Mutating a nanobody against a UBP-type domain

The target was a UBP-type domain-containing protein from Actinomycetota, and its sequence may represent a single domain of that protein. The site consisted mostly of loops and strands, with aromatic side chains lying alongside charged ones.

Target sequence: MRRARRREHNPAPRTCEHLDAEVPEPQPLTPGQCQECEEDGENNWAHLRMCMACGHVGCCDSSPHQHATKHFQQTGHPVMRSAEPGESWRWCYIDHRVG

Starting nanobody: EVQLVESGGGLVQPGGSLRLSCAASGRTFSRYSLAWYRQAPGKGRELVAGISSRGGPNYADSVKGRFTISRDNAKNTLYLQMNSLRPEDTAVYYCAAGDFDLDTIKGPDAYMFNYWGQGTLVTVSS

Folding the sequences together gives this model.
């Protein structure tokens, strides 16, 4: 049974159905590289993010081109994770939650 | 809702010091991770320093050893002590608060912070 969701303001913790979904983790399409930066011959990203729906790897918003956010804007895929070594946190672009 | 107001910016000579303050109103911000960002003209916003709810500081390499971030939860105030200022430190400085753990997230994106101040200008001019 899925947990009932609440969308009112209160101090209780909120859940995010996108972060709670049990989906297979995709393989990164361009391990260790921002896909669009590589296509443009650039490698000056700050940090990498991976789309949890399709494995797209894009540069973070501190990078000159912000390709991870552009991927979300183009696809609507809700969840990315850090693609930096030793990091396992995820972000939901729709609900603005860390998981 | 938390409202953030920065103060303490101004004109200073290279090598000088400034102390920025960020006062919060509304809710206590003791459970938030806090950060200072800056934006130079024509540039993107960059993280300067962050401090977790438990008080663990972190710094951009460009300011390490010169800037000190601190928080006073009793006063709902975030501080940035800036020493040995350089012309490249010239920027609008923003404080930000976010509901996540800076002890586990290194290099957060600016959109992850829920609350932002209006900014205070620091000009370092020789």

All structures and binding outcomes described here were computed, and none was measured experimentally. Numbering is sequential along each chain and follows no antibody scheme.

The starting binder met the target through CDR3, its third complementarity-determining loop. On the nonpolar side, its Phe100 rested on target Val98, its Ile105 on target Trp89 and Val98, and its Met112 on target Trp89 and Trp91. Binder Tyr111 lay against target Asp61, Trp91 and Tyr93. On the polar side, binder Asp109 formed a salt bridge with target Arg49, touched target Asp61 and hydrogen-bonded to that residue's backbone. The backbone of binder Gly107 also hydrogen-bonded to target Arg49. This design was the first running best, and a script chose each trial's mutations.

Trial 1 introduced F100M/Y111N, and the nanobody became a weaker binder in the prediction. Binder Met100 only grazed target Val98, and binder Asn111 scarcely reached target Asp61, Trp91, Tyr93 and His96. Aromatic rings offer broad surfaces for packing, and losing them probably mattered, although the cost could not be divided between the mutations.

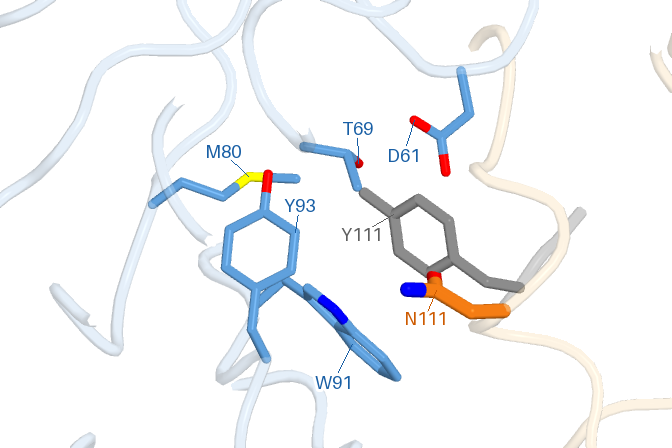
Y111N is shown with the old side chain in gray, the new one in orange, and target residues including Asp61, Trp91 and Tyr93 in blue. Only one of the repeated predictions is pictured each time, with dashes for its possible hydrogen bonds; the discussion ignores those that don't recur across predictions.

The takeaway for trial 2, G107Q/D109Q/M112I, was that predicted binding deteriorated sharply. The variant could not be placed reliably, so its contacts were unknown. Glutamine at binder position 109 lacked the charge that had paired with target Arg49, and branched isoleucine may have fitted the target tryptophans less well than flexible methionine, but no single cause was isolated.

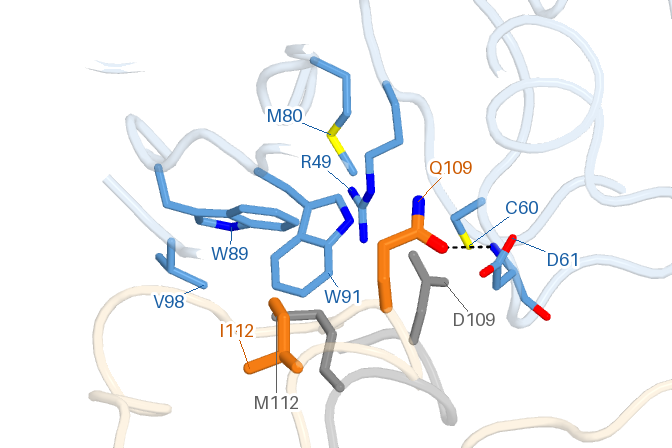
D109Q and M112I are shown with target Arg49, Asp61, Trp89 and Trp91.

Per the model, binding after D109E/Y111H in trial 3 moved downward relative to the running best. Again no dependable pose emerged. Glutamate preserved the negative charge and histidine preserved a ring, so even a fairly conservative pair of mutations could be costly beside target Asp61.

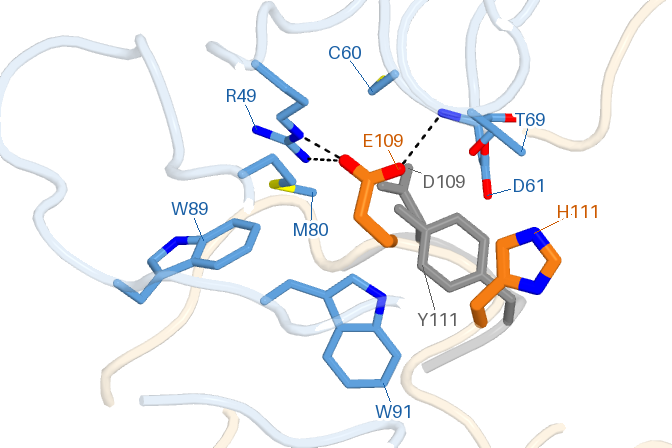
D109E and Y111H are shown with target Arg49, Cys60, Asp61 and Trp91.

In trial 4, according to the prediction, F100I/D109R/Y111N made the binder far worse at holding the target. Its placement was uncertain. In the earlier arrangement, binder Arg109 would have faced target Arg49, turning attraction into repulsion, while the rings at binder positions 100 and 111 would have been missing. Any of these could have contributed.

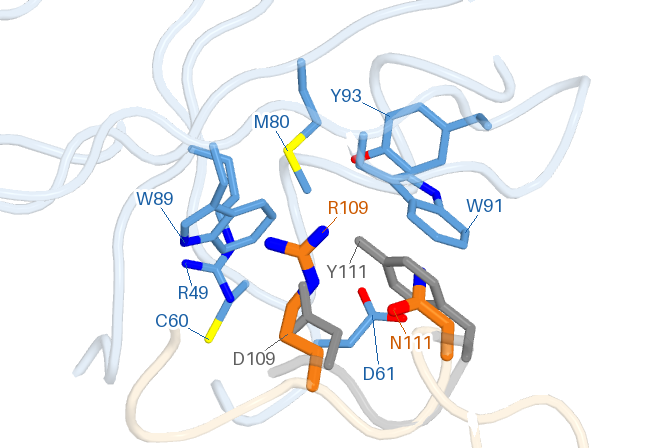
D109R and Y111N are shown near target Arg49, Asp61 and Trp91, with the variant laid onto the earlier design's pose.

Once I105F/Y111A was introduced in trial 5, the nanobody was predicted to be a much weaker binder. There was no trustworthy structure to inspect. Alanine could hardly cover target Trp91 and Tyr93 as tyrosine had, although the bulkier phenylalanine near target Trp89 might also have interfered.

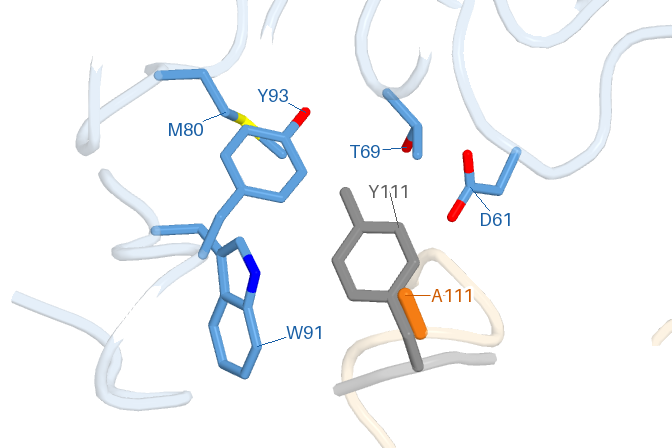
Y111A is shown with target Asp61, Trp91 and Tyr93.

For trial 6, I105V/G107R, the takeaway was that modelled binding held about steady. Binder Val105 kept the contacts with target Trp89 and Val98. Binder Arg107 retained the backbone hydrogen bond to target Arg49 and added both packing and a hydrogen bond with target His47. The extra contacts brought no net benefit, and the starting design remained the running best.

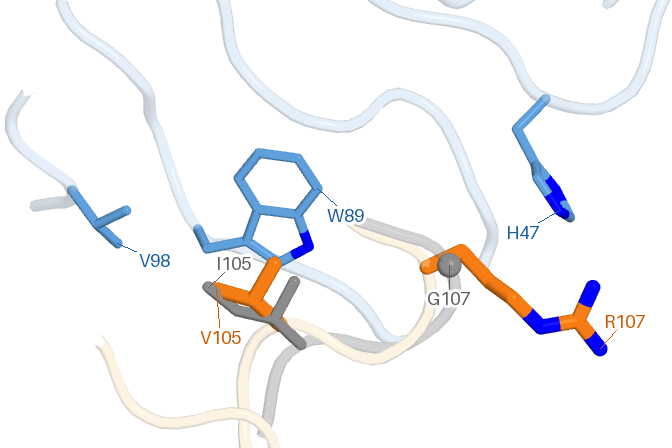
I105V and G107R are shown with target His47, Trp89 and Val98.

Trial 7 made D109E alone, and computed binding moved upward. Binder Glu109 kept the salt bridge with target Arg49 and the hydrogen bond to the backbone of target Asp61, and now also touched target Cys60. Its extra methylene group probably gave useful reach, enough to offset bringing its negative charge near that of target Asp61. The result also implicated Y111H in the loss in trial 3. D109E was carried forward.

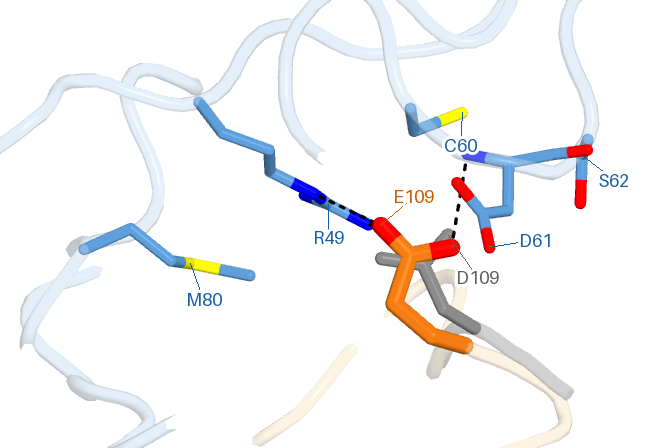
D109E is shown with target Arg49, Cys60 and Asp61.

In trial 8, P57T/K106Y/N114Q made the binder better at holding the target, according to the prediction. Binder positions 57, in CDR2, and 114, in CDR3, had no lasting target contact before or after. Binder Lys106 had simply rested on target Glu87, whereas the tyrosine replacing it spread across target His47, Glu84 and Glu87 and made a backbone hydrogen bond to the last.

The pose also shifted. Binder Leu102 and Thr104 came onto target Trp89, binder Ile105 left that ring and met target Gly86, and binder Gly107 lost its hydrogen bond to target Arg49. The tyrosine's wider footprint was a plausible cause, though this trial could not establish it. All three mutations entered the running best.

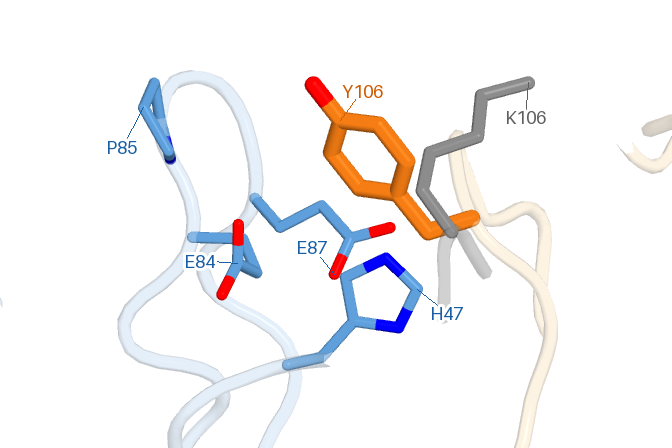
K106Y is shown with target His47, Glu84, Pro85 and Glu87.

With T104Y in trial 9, the nanobody became a much weaker binder in the model. Binder Thr104 had sat against target Trp89, but tyrosine hardly brushed it. The pose moved, taking binder Leu102 off that ring. Binder Ile105 gave up target Gly86 and a backbone hydrogen bond to target Glu87, returning to target Trp89 and Val98, and binder Gly107 regained its bond to target Arg49. The newer arrangement apparently had little room for a large ring here.

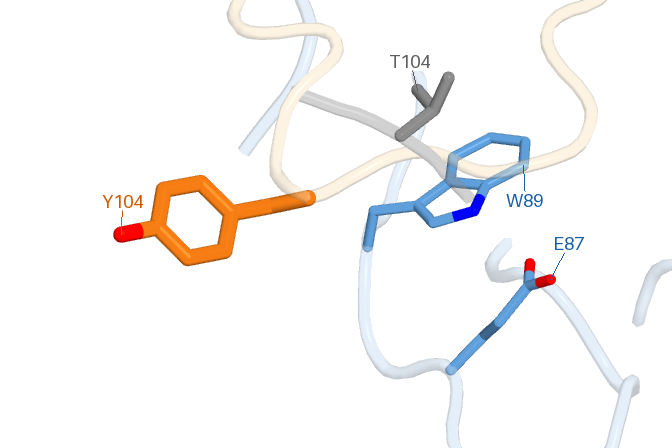
T104Y is shown with target Glu87 and Trp89.

The takeaway for L102I in trial 10 was that predicted binding stayed about level. Isoleucine covered target Trp89 and Val98 as leucine had, suggesting that either isomer suited this nonpolar patch. Nearby, binder Thr104 exchanged its contact with target Trp89 for a hydrogen bond to target Glu87, and binder Tyr106 stopped packing against that glutamate. The mutation was not kept.

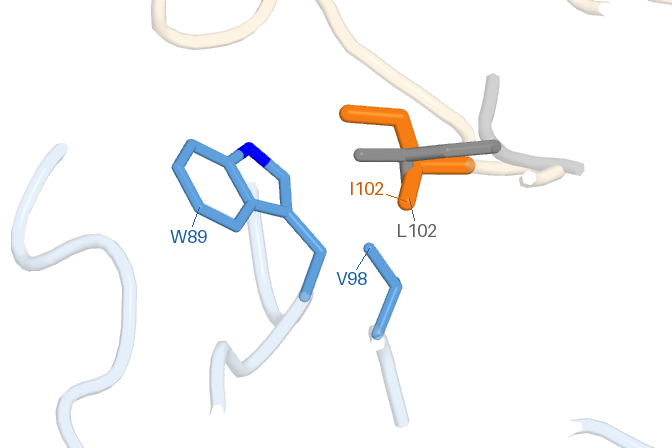
L102I is shown with target Trp89 and Val98.

After I105T/Y111T in trial 11, modelled binding moved steeply downward from the running best. Binder Thr105 kept the backbone hydrogen bond to target Glu87 but lost the packing against target Gly86 and Glu87. Binder Thr111 touched target Trp91 and Tyr93 but no longer target Asp61. The shifted pose gained hydrogen bonds elsewhere, including one from the backbone of binder Leu47 to target Ser62, yet these seemingly could not compensate for the smaller side chains.

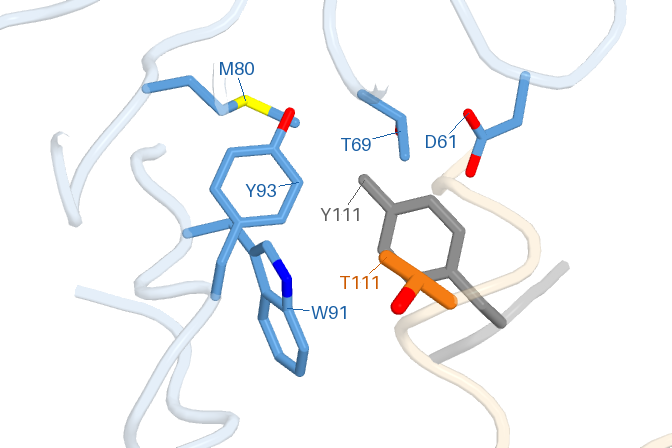
Y111T is shown with target Asp61, Trp91 and Tyr93.

Trial 12, I105Y/E109D/Y111A, was predicted to leave the binder worse at holding the target. In an altered pose, binder Tyr105 kept only its backbone hydrogen bond to target Glu87. Binder Asp109 still paired with target Arg49 but no longer reached target Cys60. Binder Ala111 made a backbone hydrogen bond to target Asp61 while losing the ring's packing there and on target Trp91. Each position surrendered some packing, so none could be singled out.

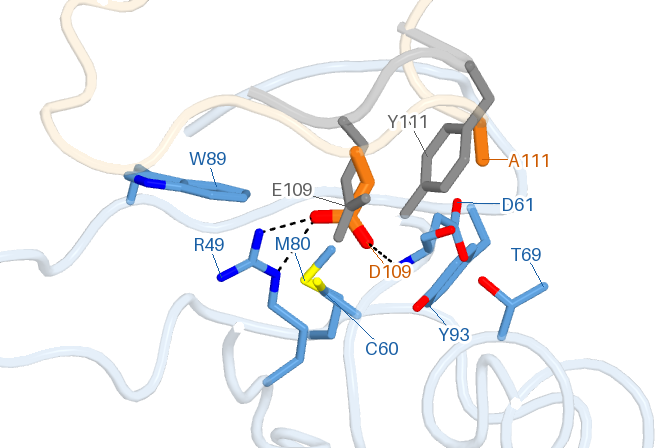
E109D and Y111A are shown with target Arg49, Cys60, Asp61 and Tyr93.

Once Y106F was introduced in trial 13, the nanobody became a far weaker predicted binder. Phenylalanine kept the contacts with target Glu87 but lost target His47 and Glu84. The pose slid toward the older arrangement, with binder Ile105 replacing binder Leu102 and Thr104 on target Trp89. Only a hydroxyl group had been removed, so it presumably helped seat the ring among these polar residues, although no specific hydrogen bond from it was identified.

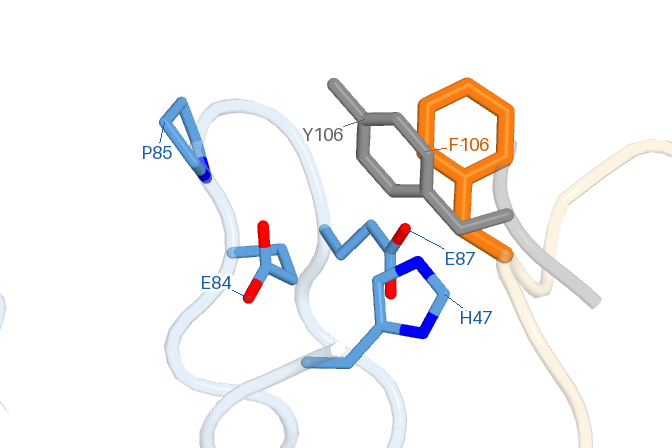
Y106F is shown with target His47, Glu84, Pro85 and Glu87.

For trial 14, R27S/T28A/D99E, the takeaway was that computed binding deteriorated. In CDR1, binder Arg27 had been near the like charge of target Arg5, and serine removed that encounter. Binder positions 28 and 99 had no persistent target contact in either design. The pose shifted, but the contacts did not explain the loss.

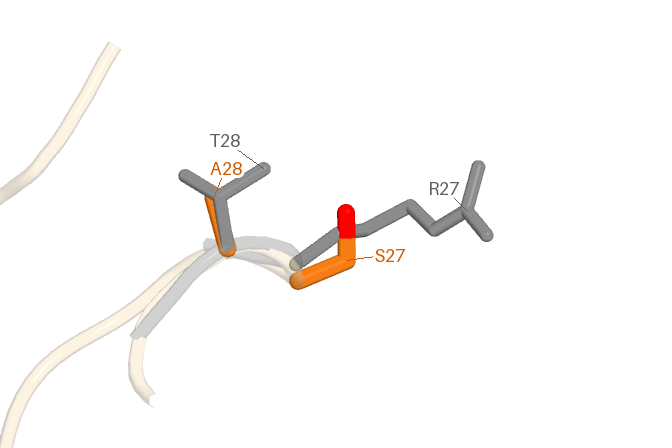
R27S and T28A are shown with the old binder laid onto the new pose and no target residue close enough to draw.

Per the model, binding after Y106K in trial 15 fell far below that of the running best. Lysine still touched target Glu87 but lost the backbone hydrogen bond to it, along with the packing on target His47 and Glu84. Binder Leu102 and Thr104 again left target Trp89 as the older contacts returned. Because P57T and N114Q were still present, this reversal isolated binder Tyr106 as an important part of the trial 8 design.

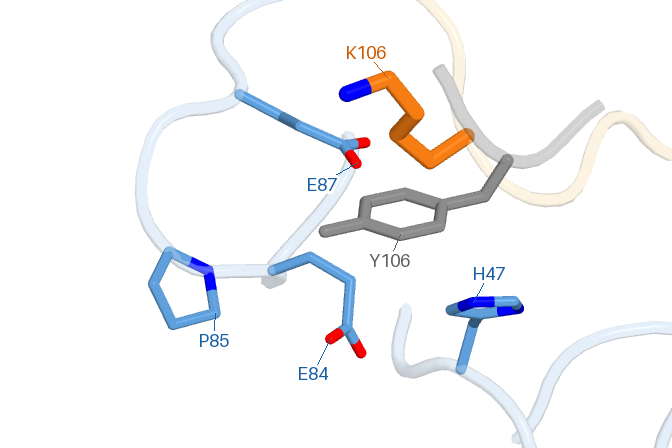
Y106K is shown with target His47, Glu84, Pro85 and Glu87.

In trial 16, according to the prediction, R31T/L102I made the binder better at holding the target. Binder Ile102 lay on target Trp89 and Val98, with the same neighbouring adjustments as in trial 10. In CDR1, binder Arg31 had hydrogen-bonded to target Asn10, whereas threonine made no stable contact. Since L102I alone had been neutral, the gain pointed to R31T, by itself or in combination, though the contacts offered no clear reason. Both mutations were carried forward.

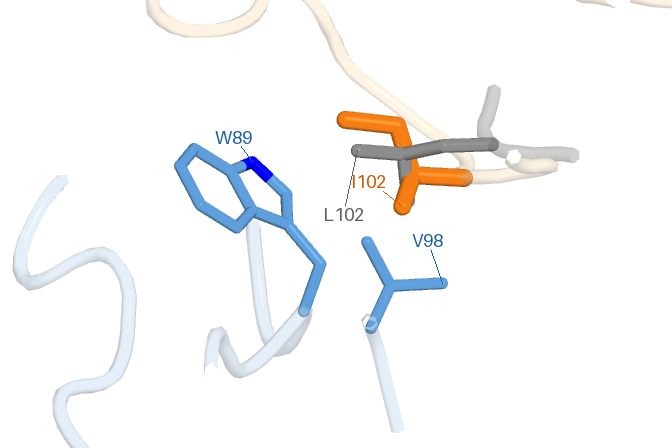
L102I is shown beside target Trp89 and Val98.

With I102W/M112V in trial 17, the nanobody became a much weaker binder in the prediction. Its position on the target could not be settled. Both replaced side chains had rested on target Trp89. Tryptophan may have crowded that patch, or valine may have been too short to span target Trp89 and Trp91. The running best was unchanged.

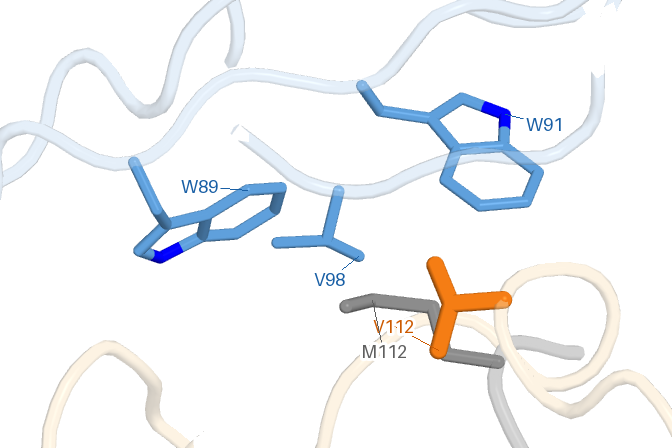
M112V is shown with target Trp89, Trp91 and Val98.

The best design overall came from trial 16. It carried R31T/P57T/L102I/K106Y/D109E/N114Q and was predicted to bind far better than the start, with a confidently modelled interface.

Final sequence: EVQLVESGGGLVQPGGSLRLSCAASGRTFSTYSLAWYRQAPGKGRELVAGISSRGGTNYADSVKGRFTISRDNAKNTLYLQMNSLRPEDTAVYYCAAGDFDIDTIYGPEAYMFQYWGQGTLVTVSS

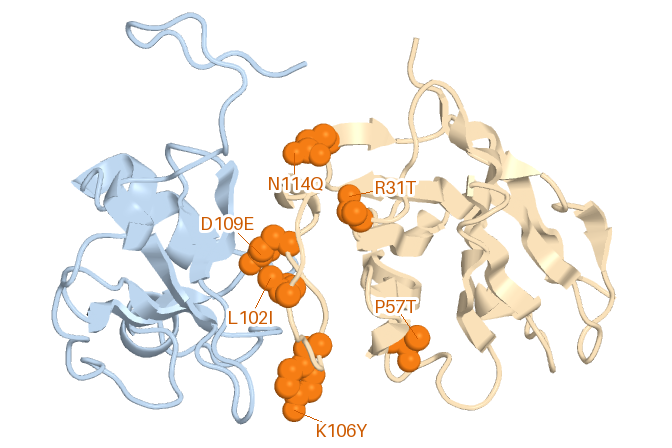
The whole final complex is shown with the target in pale blue, the binder in pale orange, and side chains that differ from the start as orange spheres.

The predictions favored a binder whose CDR3 covered the target's nonpolar patch while engaging the polar residues around it. At binder position 106, they preferred tyrosine, lying against target His47 and Glu84, over phenylalanine or lysine. At binder position 109, they preferred glutamate, which paired with target Arg49 and reached target Cys60. At binder position 111, they favored tyrosine against target Asp61 and Trp91: every variant replacing it fared worse, although each carried other mutations too.

Around these, the favored design placed its hydrophobic Phe100, Ile102 and Met112 over target Trp89, Trp91 and Val98, with leucine comparable at binder position 102. Its compact Thr104 and its Ile105 met the target loop at Gly86 and Glu87, and its Asp99 formed a salt bridge with target Arg14 whose contribution was not isolated. The predictions argued against a bulky ring at binder position 104 and against losing the hydroxyl at binder position 106. Less directly, through combined mutations, they also discouraged removing or reversing the charge at binder position 109, shrinking binder Tyr111, and replacing binder Met112 with a shorter, branched side chain.